A minibinder against a Deinococcus CbrC family protein

Target sequence: MTDPLPDFRYYADPYGDRTIIEEDITCRVCGAQRAWKYDGVLYAADELDAICPWCVANGHAAEKFDGCFQDVMFPEAASEESVLWVLMRTPSVASWNPFEWPEHCGECCRYIGDLRNHRHPGYIESASVQTDLFEISRKTGLTRDEVLSWADTGSIYLRLFQCVQCGTYRVILDLD

Starting binder sequence: MSELFKLVVEAIAKILGLDEKTVEEGLEDLEKDDPELYDEIMSRAEYYGQLPADQVFKFKGYLKRKQ

A model of the two together, with the target as the first chain:
Amino acid sequence: MTDPLPDFRYYADPYGDRTIIEEDITCRVCGAQRAWKYDGVLYAADELDAICPWCVANGHAAEKFDGCFQDVMFPEAASEESVLWVLMRTPSVASWNPFEWPEHCGECCRYIGDLRNHRHPGYIESASVQTDLFEISRKTGLTRDEVLSWADTGSIYLRLFQCVQCGTYRVILDLD
Amino acid sequence: MSELFKLVVEAIAKILGLDEKTVEEGLEDLEKDDPELYDEIMSRAEYYGQLPADQVFKFKGYLKRKQ
Repeated sequence: MTDPLPDFRYYADPYGDRTIIEEDITCRVCGAQRAWKYDGVLYAADELDAICPWCVANGHAAEKFDGCFQDVMFPEAASEESVLWVLMRTPSVASWNPFEWPEHCGECCRYIGDLRNHRHPGYIESASVQTDLFEISRKTGLTRDEVLSWADTGSIYLRLFQCVQCGTYRVILDLD
Repeated sequence: MSELFKLVVEAIAKILGLDEKTVEEGLEDLEKDDPELYDEIMSRAEYYGQLPADQVFKFKGYLKRKQ
């Protein structure tokens, strides 16, 4: 019988995104034999391989190597506790450049995935996503339809997040 | 003290749980010991208007090596 796979408060599906993959390892953090490997980034002085997802979730990997899993910024309103959880206990979100991790209700939002893979009307038509898309349209000079079209082709990345308290969706632009 | 330097001090102190004076002294030492890392930290903070978390943990690594 094996330990259940960890869930992550601020990352909905790192398994589907292959940030955590099935691979037999001896974890360099805890020494356990595991069938799962963290395949994302750990920002630390030393480059180390063979980290299990349990040591990501409990914060031991980040602590052992004095590192963090994200190269992002945080809005002032985000609680210190949620910021540290995103940095120390959350698999890395693939990004081209540092972005500002979204906040809602005083807490960091949960990363859902690439918006082009989550085009269900419940995401796109929500008022908060439309507001974020309007701001992205304003900043880029693209129309809303152009923003979505460029995201569909992979020319830009739109990252979908959700407030863990009220369920409000947020969308963040990641440009190359 | 410049506004950029103060921004960087405050960001590092908040994330690492250090007092600002300790961070200030560490940054002053970093400028002497590793001016390339110092310039990188200041440049990225200026470009983004905030200090990305990776830069905070590069500074933490320096502090540990210095100790």

The site on this CbrC family protein is mostly loop. The target's Asp66 to Ala78 stretch mixes acidic and nonpolar side chains, joined by Tyr43, the loop around Pro98 and a helical face bearing Leu87 and Met88. The 67-residue binder meets it mainly through its third and fourth helices and their connecting loop. All structures and outcomes here are computed, and no binding has been measured. Replacements are always in the binder, and the residues they touch are the target's.

1. The first variant changes aspartate 33 to glutamate and aspartate 54 to serine. Asp33 has no steady contact, while Asp54 packs on the target's Tyr43 and Asp71 and hydrogen-bonds to Asp71 through its backbone. The modelled interaction gets much stronger, and both replacements enter the running best. Ser54 keeps the packing and forms a hydrogen bond to Asp71; Glu33 has no steady partner. Relief of repulsion between neighboring aspartates is the likely reason, though neither replacement is tested alone.

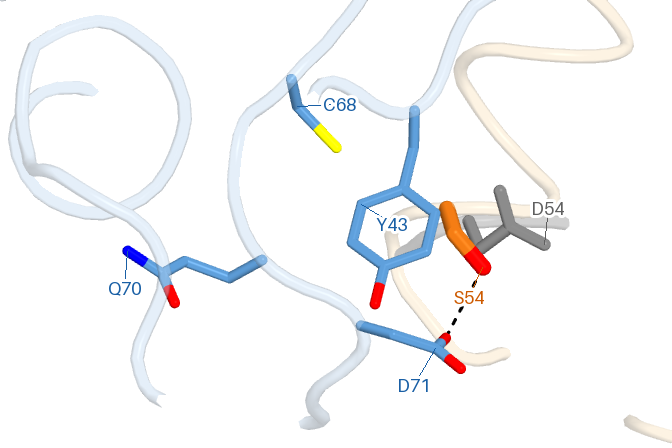
Aspartate 54 to serine beside Tyr43, Cys68, Gln70 and Asp71, with the old side chain gray, the new one orange and target residues blue. These views use one predicted model apiece and draw its polar contacts as dashes; the discussion ignores those that don't recur across predictions.

2. Next come proline 52 to tyrosine and phenylalanine 57 to glutamine. Pro52 rests on the target's Met73 and Pro98, and Phe57 on Gly67, Cys68 and Met88. The pair is expected to hurt badly. No reliable bound arrangement emerges, perhaps because two nonpolar contacts are disturbed at once.

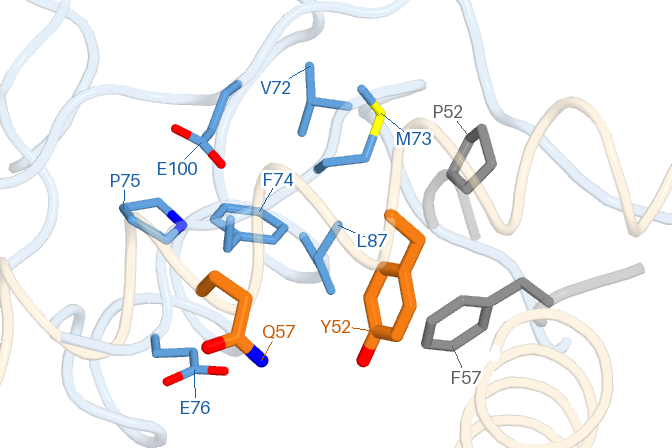
Phenylalanine 57 to glutamine and proline 52 to tyrosine, overlaid on the earlier pose near target Val72 to Glu76, Leu87 and Glu100.

3. Proline 52 to valine alters only the loop residue lying on Met73 and Pro98. The modelled interaction weakens. Valine keeps both partners and adds Asp71, so its contacts do not explain the loss; proline's ring may help set the turn into the fourth helix.

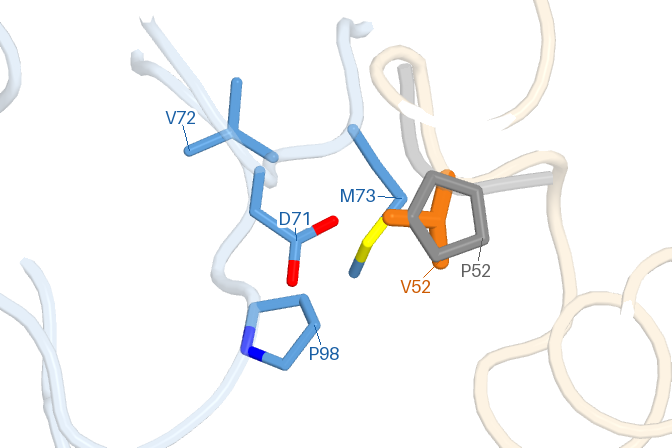
Proline 52 to valine, with target Asp71, Val72, Met73 and Pro98.

4. This variant combines isoleucine 15 to tyrosine with glutamine 50 to asparagine. Ile15 grazes the target's Leu84 and Leu87; Gln50 packs on Met73 and hydrogen-bonds to Glu100. Together they are expected to hurt. Tyr15 packs on Phe74 and Leu87, while Asn50 keeps Met73 but loses Glu100. The shorter amide may fall out of reach, although the tyrosine could share the blame.

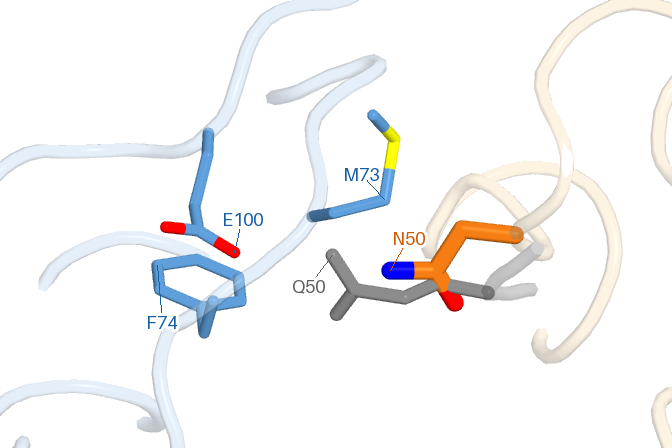
Glutamine 50 to asparagine, with target Met73, Phe74 and Glu100.

5. Phenylalanine 57 to methionine exchanges the ring on Gly67, Cys68 and Met88 for a flexible chain. The modelled interaction gets weaker. Methionine holds Gly67 and Cys68 but loses Met88, suggesting that the ring bridges the target's loop and helix.

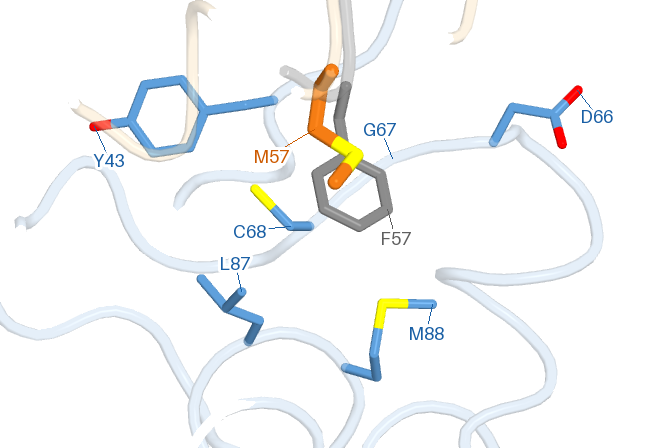
Phenylalanine 57 to methionine, near target Tyr43, Asp66 to Cys68, Leu87 and Met88.

6. Phenylalanine 57 to leucine puts a branched side chain against the same patch. This is also expected to hurt. Met88 is again lost, as is the salt bridge from binder Arg44 to Asp71, and new hydrogen bonds to the target's backbone elsewhere do not compensate. Hydrophobicity alone seems insufficient here.

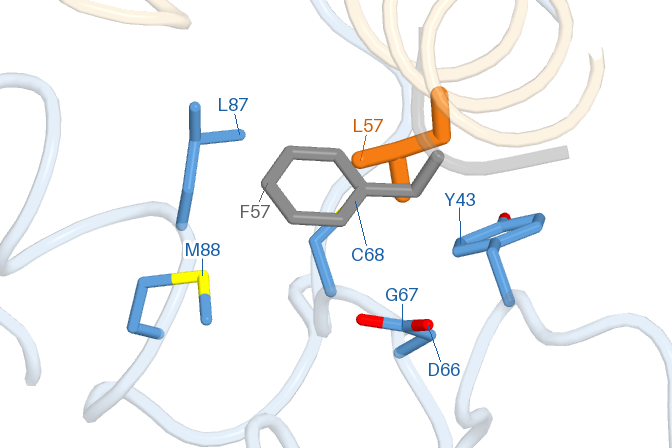
Phenylalanine 57 to leucine, near target Tyr43, Asp66 to Cys68, Leu87 and Met88.

7. Serine 54 to leucine replaces the residue that packs on Tyr43 and Asp71 and hydrogen-bonds to the latter. The modelled interaction is essentially unchanged, and serine stays. Leucine keeps the packing without the hydrogen bond, so that bond appears dispensable.

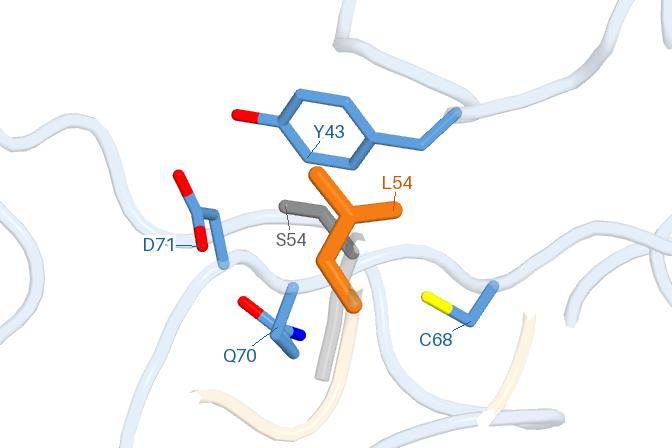
Serine 54 to leucine, with target Tyr43, Cys68, Gln70 and Asp71.

8. Glycine 61 to valine adds a side chain where the fourth helix just brushes the target's Asp66. It is expected to help and joins the running best. Valine only grazes Ala45 and Asp66, while binder Lys14 gains packing on Glu80. Such light contact explains little; removing a flexible glycine may steady the helix.

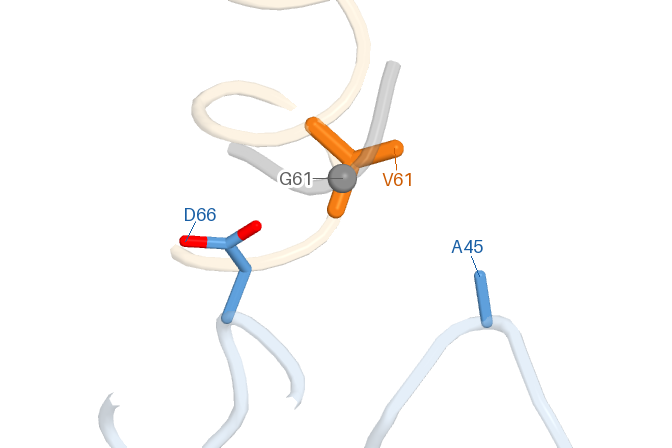
Glycine 61 to valine, with target Ala45 and Asp66.

9. Alanine 53 to proline changes a residue that packs on Leu87 and shares a main-chain hydrogen bond with the target's Val72. The modelled interaction gets far weaker, with no dependable pose. Proline lacks an amide hydrogen, so it plausibly breaks that backbone pairing, and its ring may crowd the target.

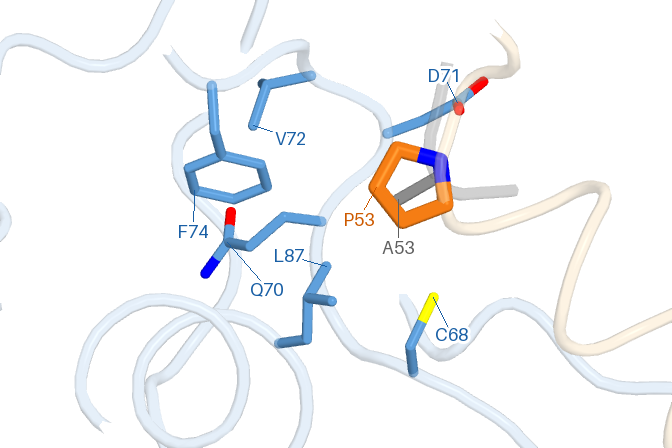
Alanine 53 to proline, near target Cys68, Gln70 to Val72, Phe74 and Leu87.

10. One residue along is serine 54 to proline. The serine packs on Tyr43 and Asp71, now bonding to Asp71 through both backbone and side chain. The modelled interaction strengthens, and proline is carried forward. It gives up the hydrogen bonds but extends the packing to Cys68 and Gln70. Proline is generally comfortable in a helix's first turn, and here it probably adds rigidity and a closer fit.

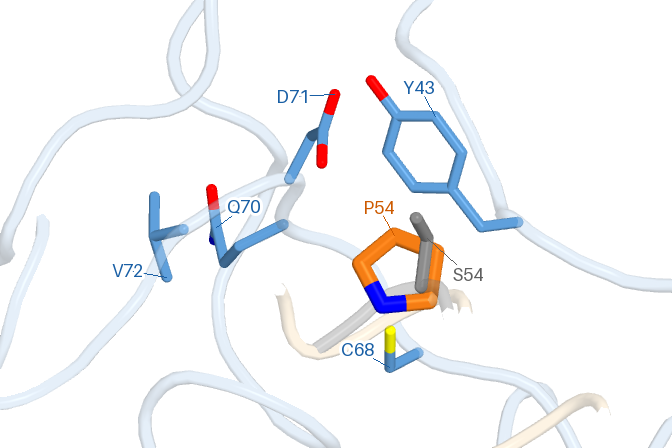
Serine 54 to proline, with target Tyr43, Cys68 and Gln70 to Val72.

11. Leucine 7 to methionine and tyrosine 47 to arginine change two residues with no steady target contact. The pair is expected to help, and both enter the running best. Neither new side chain finds a steady partner, so contacts give no explanation. Altered internal packing or extra positive charge near an acidic site are possibilities.

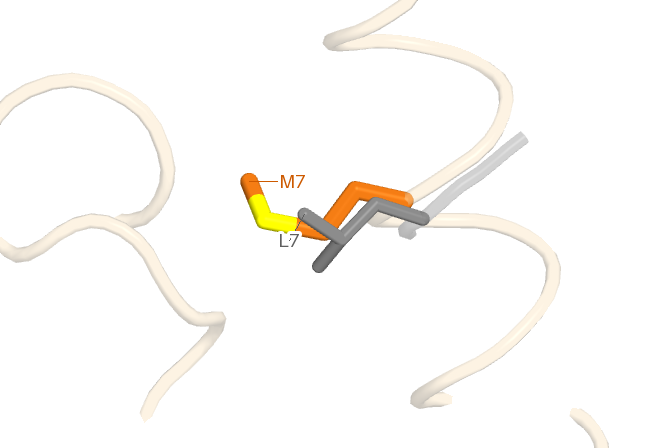
Leucine 7 to methionine, with no target residue near enough to draw.

12. Proline 52 to glycine removes the ring lying on Met73 and Pro98. The modelled interaction is much weaker, and the binder has no convincing placement. Glycine offers neither packing surface nor backbone restraint; since valine also falls short, this loop probably benefits from both.

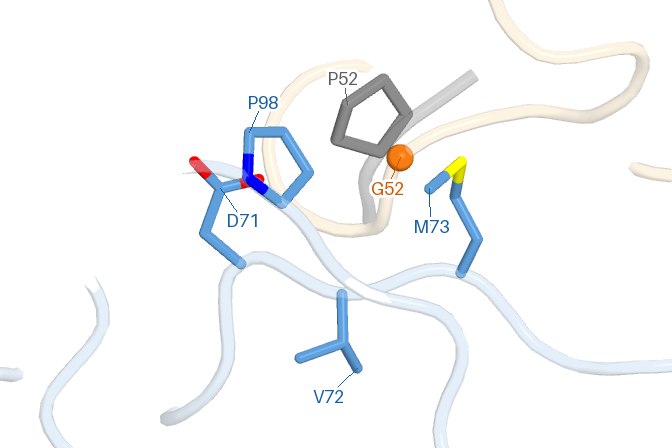
Proline 52 to glycine, with target Asp71 to Met73 and Pro98.

13. Here the replacements are tyrosine 48 to serine and phenylalanine 57 to lysine. Tyr48 lies on the target's Pro98, and Phe57 now covers Gly67, Cys68, Leu87 and Met88. The combination is expected to hurt severely, leaving the pose unresolved. Losing two aromatic rings and placing a charge on a nonpolar patch could each contribute.

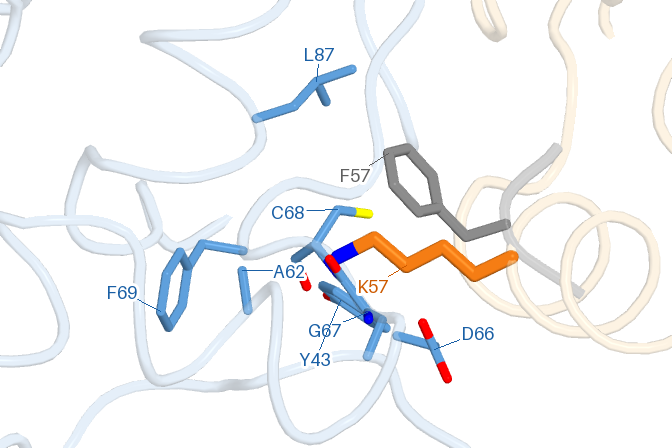
Phenylalanine 57 to lysine, overlaid on the earlier pose near target Tyr43, Asp66 to Phe69 and Leu87.

14. Lysine 14 to tyrosine comes with arginine 44 to valine. Lys14 hydrogen-bonds to the backbone of the target's Glu76, and Arg44 forms a salt bridge with Asp71. The modelled interaction weakens sharply. Tyr14 bonds to Ala78's backbone and packs on Glu80, Val44 has no steady contact, and binder Phe57 loses Leu87. Removing two positive charges facing an acidic surface is a likely cause, though their shares cannot be separated.

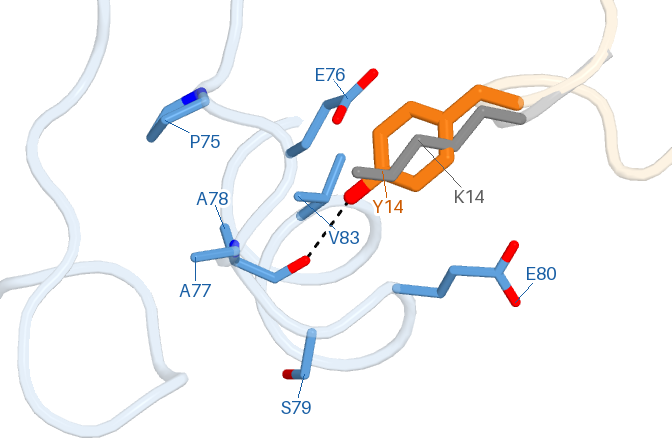
Lysine 14 to tyrosine, with target Pro75 to Glu80 and Val83.

15. Tyrosine 48 to aspartate is paired with proline 54 to alanine. Tyr48 touches Pro98, while Pro54 sits against Tyr43, Cys68, Gln70 and Asp71. These replacements are expected to hurt greatly, and no trustworthy complex results. Both shrink the packing surface, and aspartate brings negative charge to an already acidic site; either could matter.

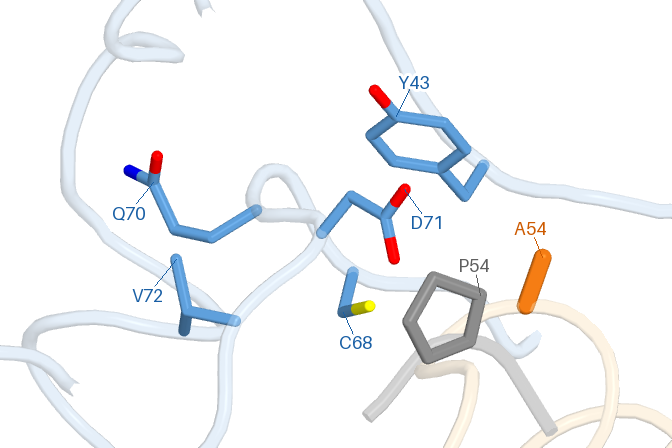
Proline 54 to alanine, overlaid on the earlier pose near target Tyr43, Cys68 and Gln70 to Val72.

16. Isoleucine 15 to valine and valine 61 to glycine trim residues that now pack on Leu87 and Asp66, respectively. The modelled interaction gets weaker. Val15 only skims Leu84 and Leu87, and Gly61 has no steady contact. This agrees with the earlier gain from Val61, although the smaller residue at 15 may also contribute.

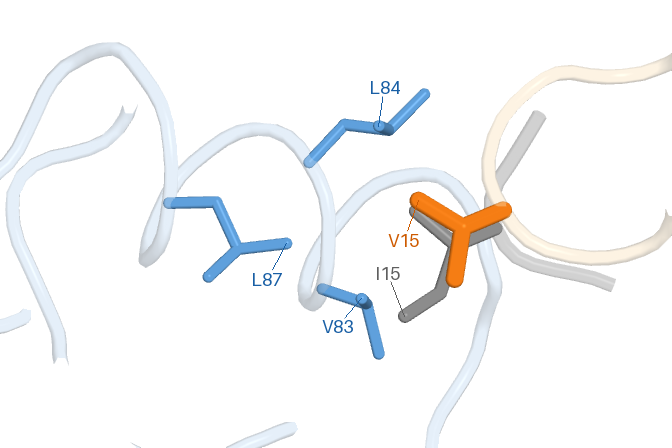
Isoleucine 15 to valine, with target Val83, Leu84 and Leu87.

17. Tyrosine 48 to leucine swaps the ring on Pro98 for an aliphatic group. It is expected to hurt. Leucine still touches Pro98, but binder Pro52 no longer does. Aromatic rings often stack well on proline, and tyrosine may also keep the neighboring loop seated.

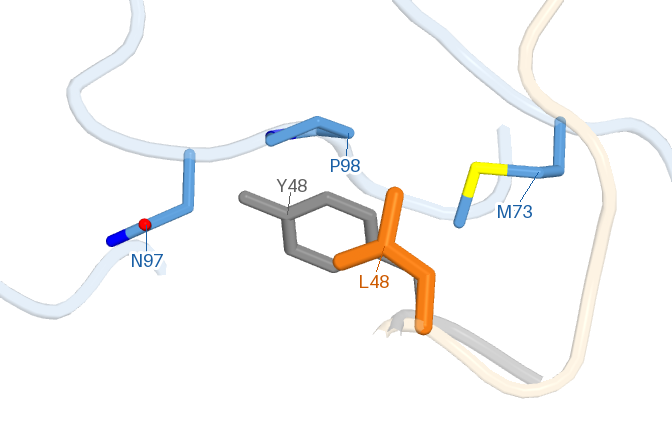
Tyrosine 48 to leucine, with target Met73, Asn97 and Pro98.

The best design overall is variant 11, carrying Met7, Glu33, Arg47, Pro54 and Val61. Its modelled interaction is far stronger than the starting design's, and its interface is confidently predicted.

Final binder sequence: MSELFKMVVEAIAKILGLDEKTVEEGLEDLEKEDPELYDEIMSRAERYGQLPAPQVFKFKVYLKRKQ

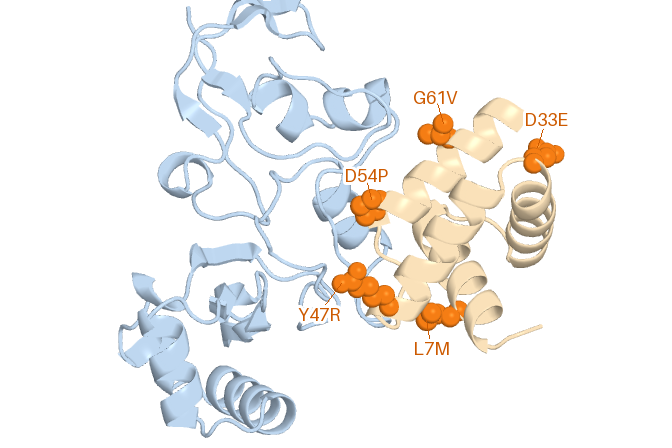
The final complex, with the target pale blue, the binder pale orange and side chains that differ from the start as orange spheres.

For this target, the predictions favor a firmly shaped loop and helix tip on the binder: Pro52 on the target's Met73 and Pro98, Ala53 with its backbone free to pair with Val72, and Pro54 against Tyr43, Cys68, Gln70 and Asp71. They favor aromatic rings on either side, Tyr48 on Pro98 and Phe57 reaching from Gly67 and Cys68 to Leu87 and Met88, and valine over glycine at 61.

Support is less direct for the binder's Ile15 on Leu87, Gln50 bonding to Glu100, Lys14 at Glu76's backbone and Arg44 pairing with Asp71, since these change only in pairs. Its Lys64, which pairs with Asp66, is untested. The predictions argue against proline at 53, a more flexible residue at 52, nonaromatic side chains at 48 or 57, and probably negative charge facing the target's Asp71 or loss of the positive residues around the site.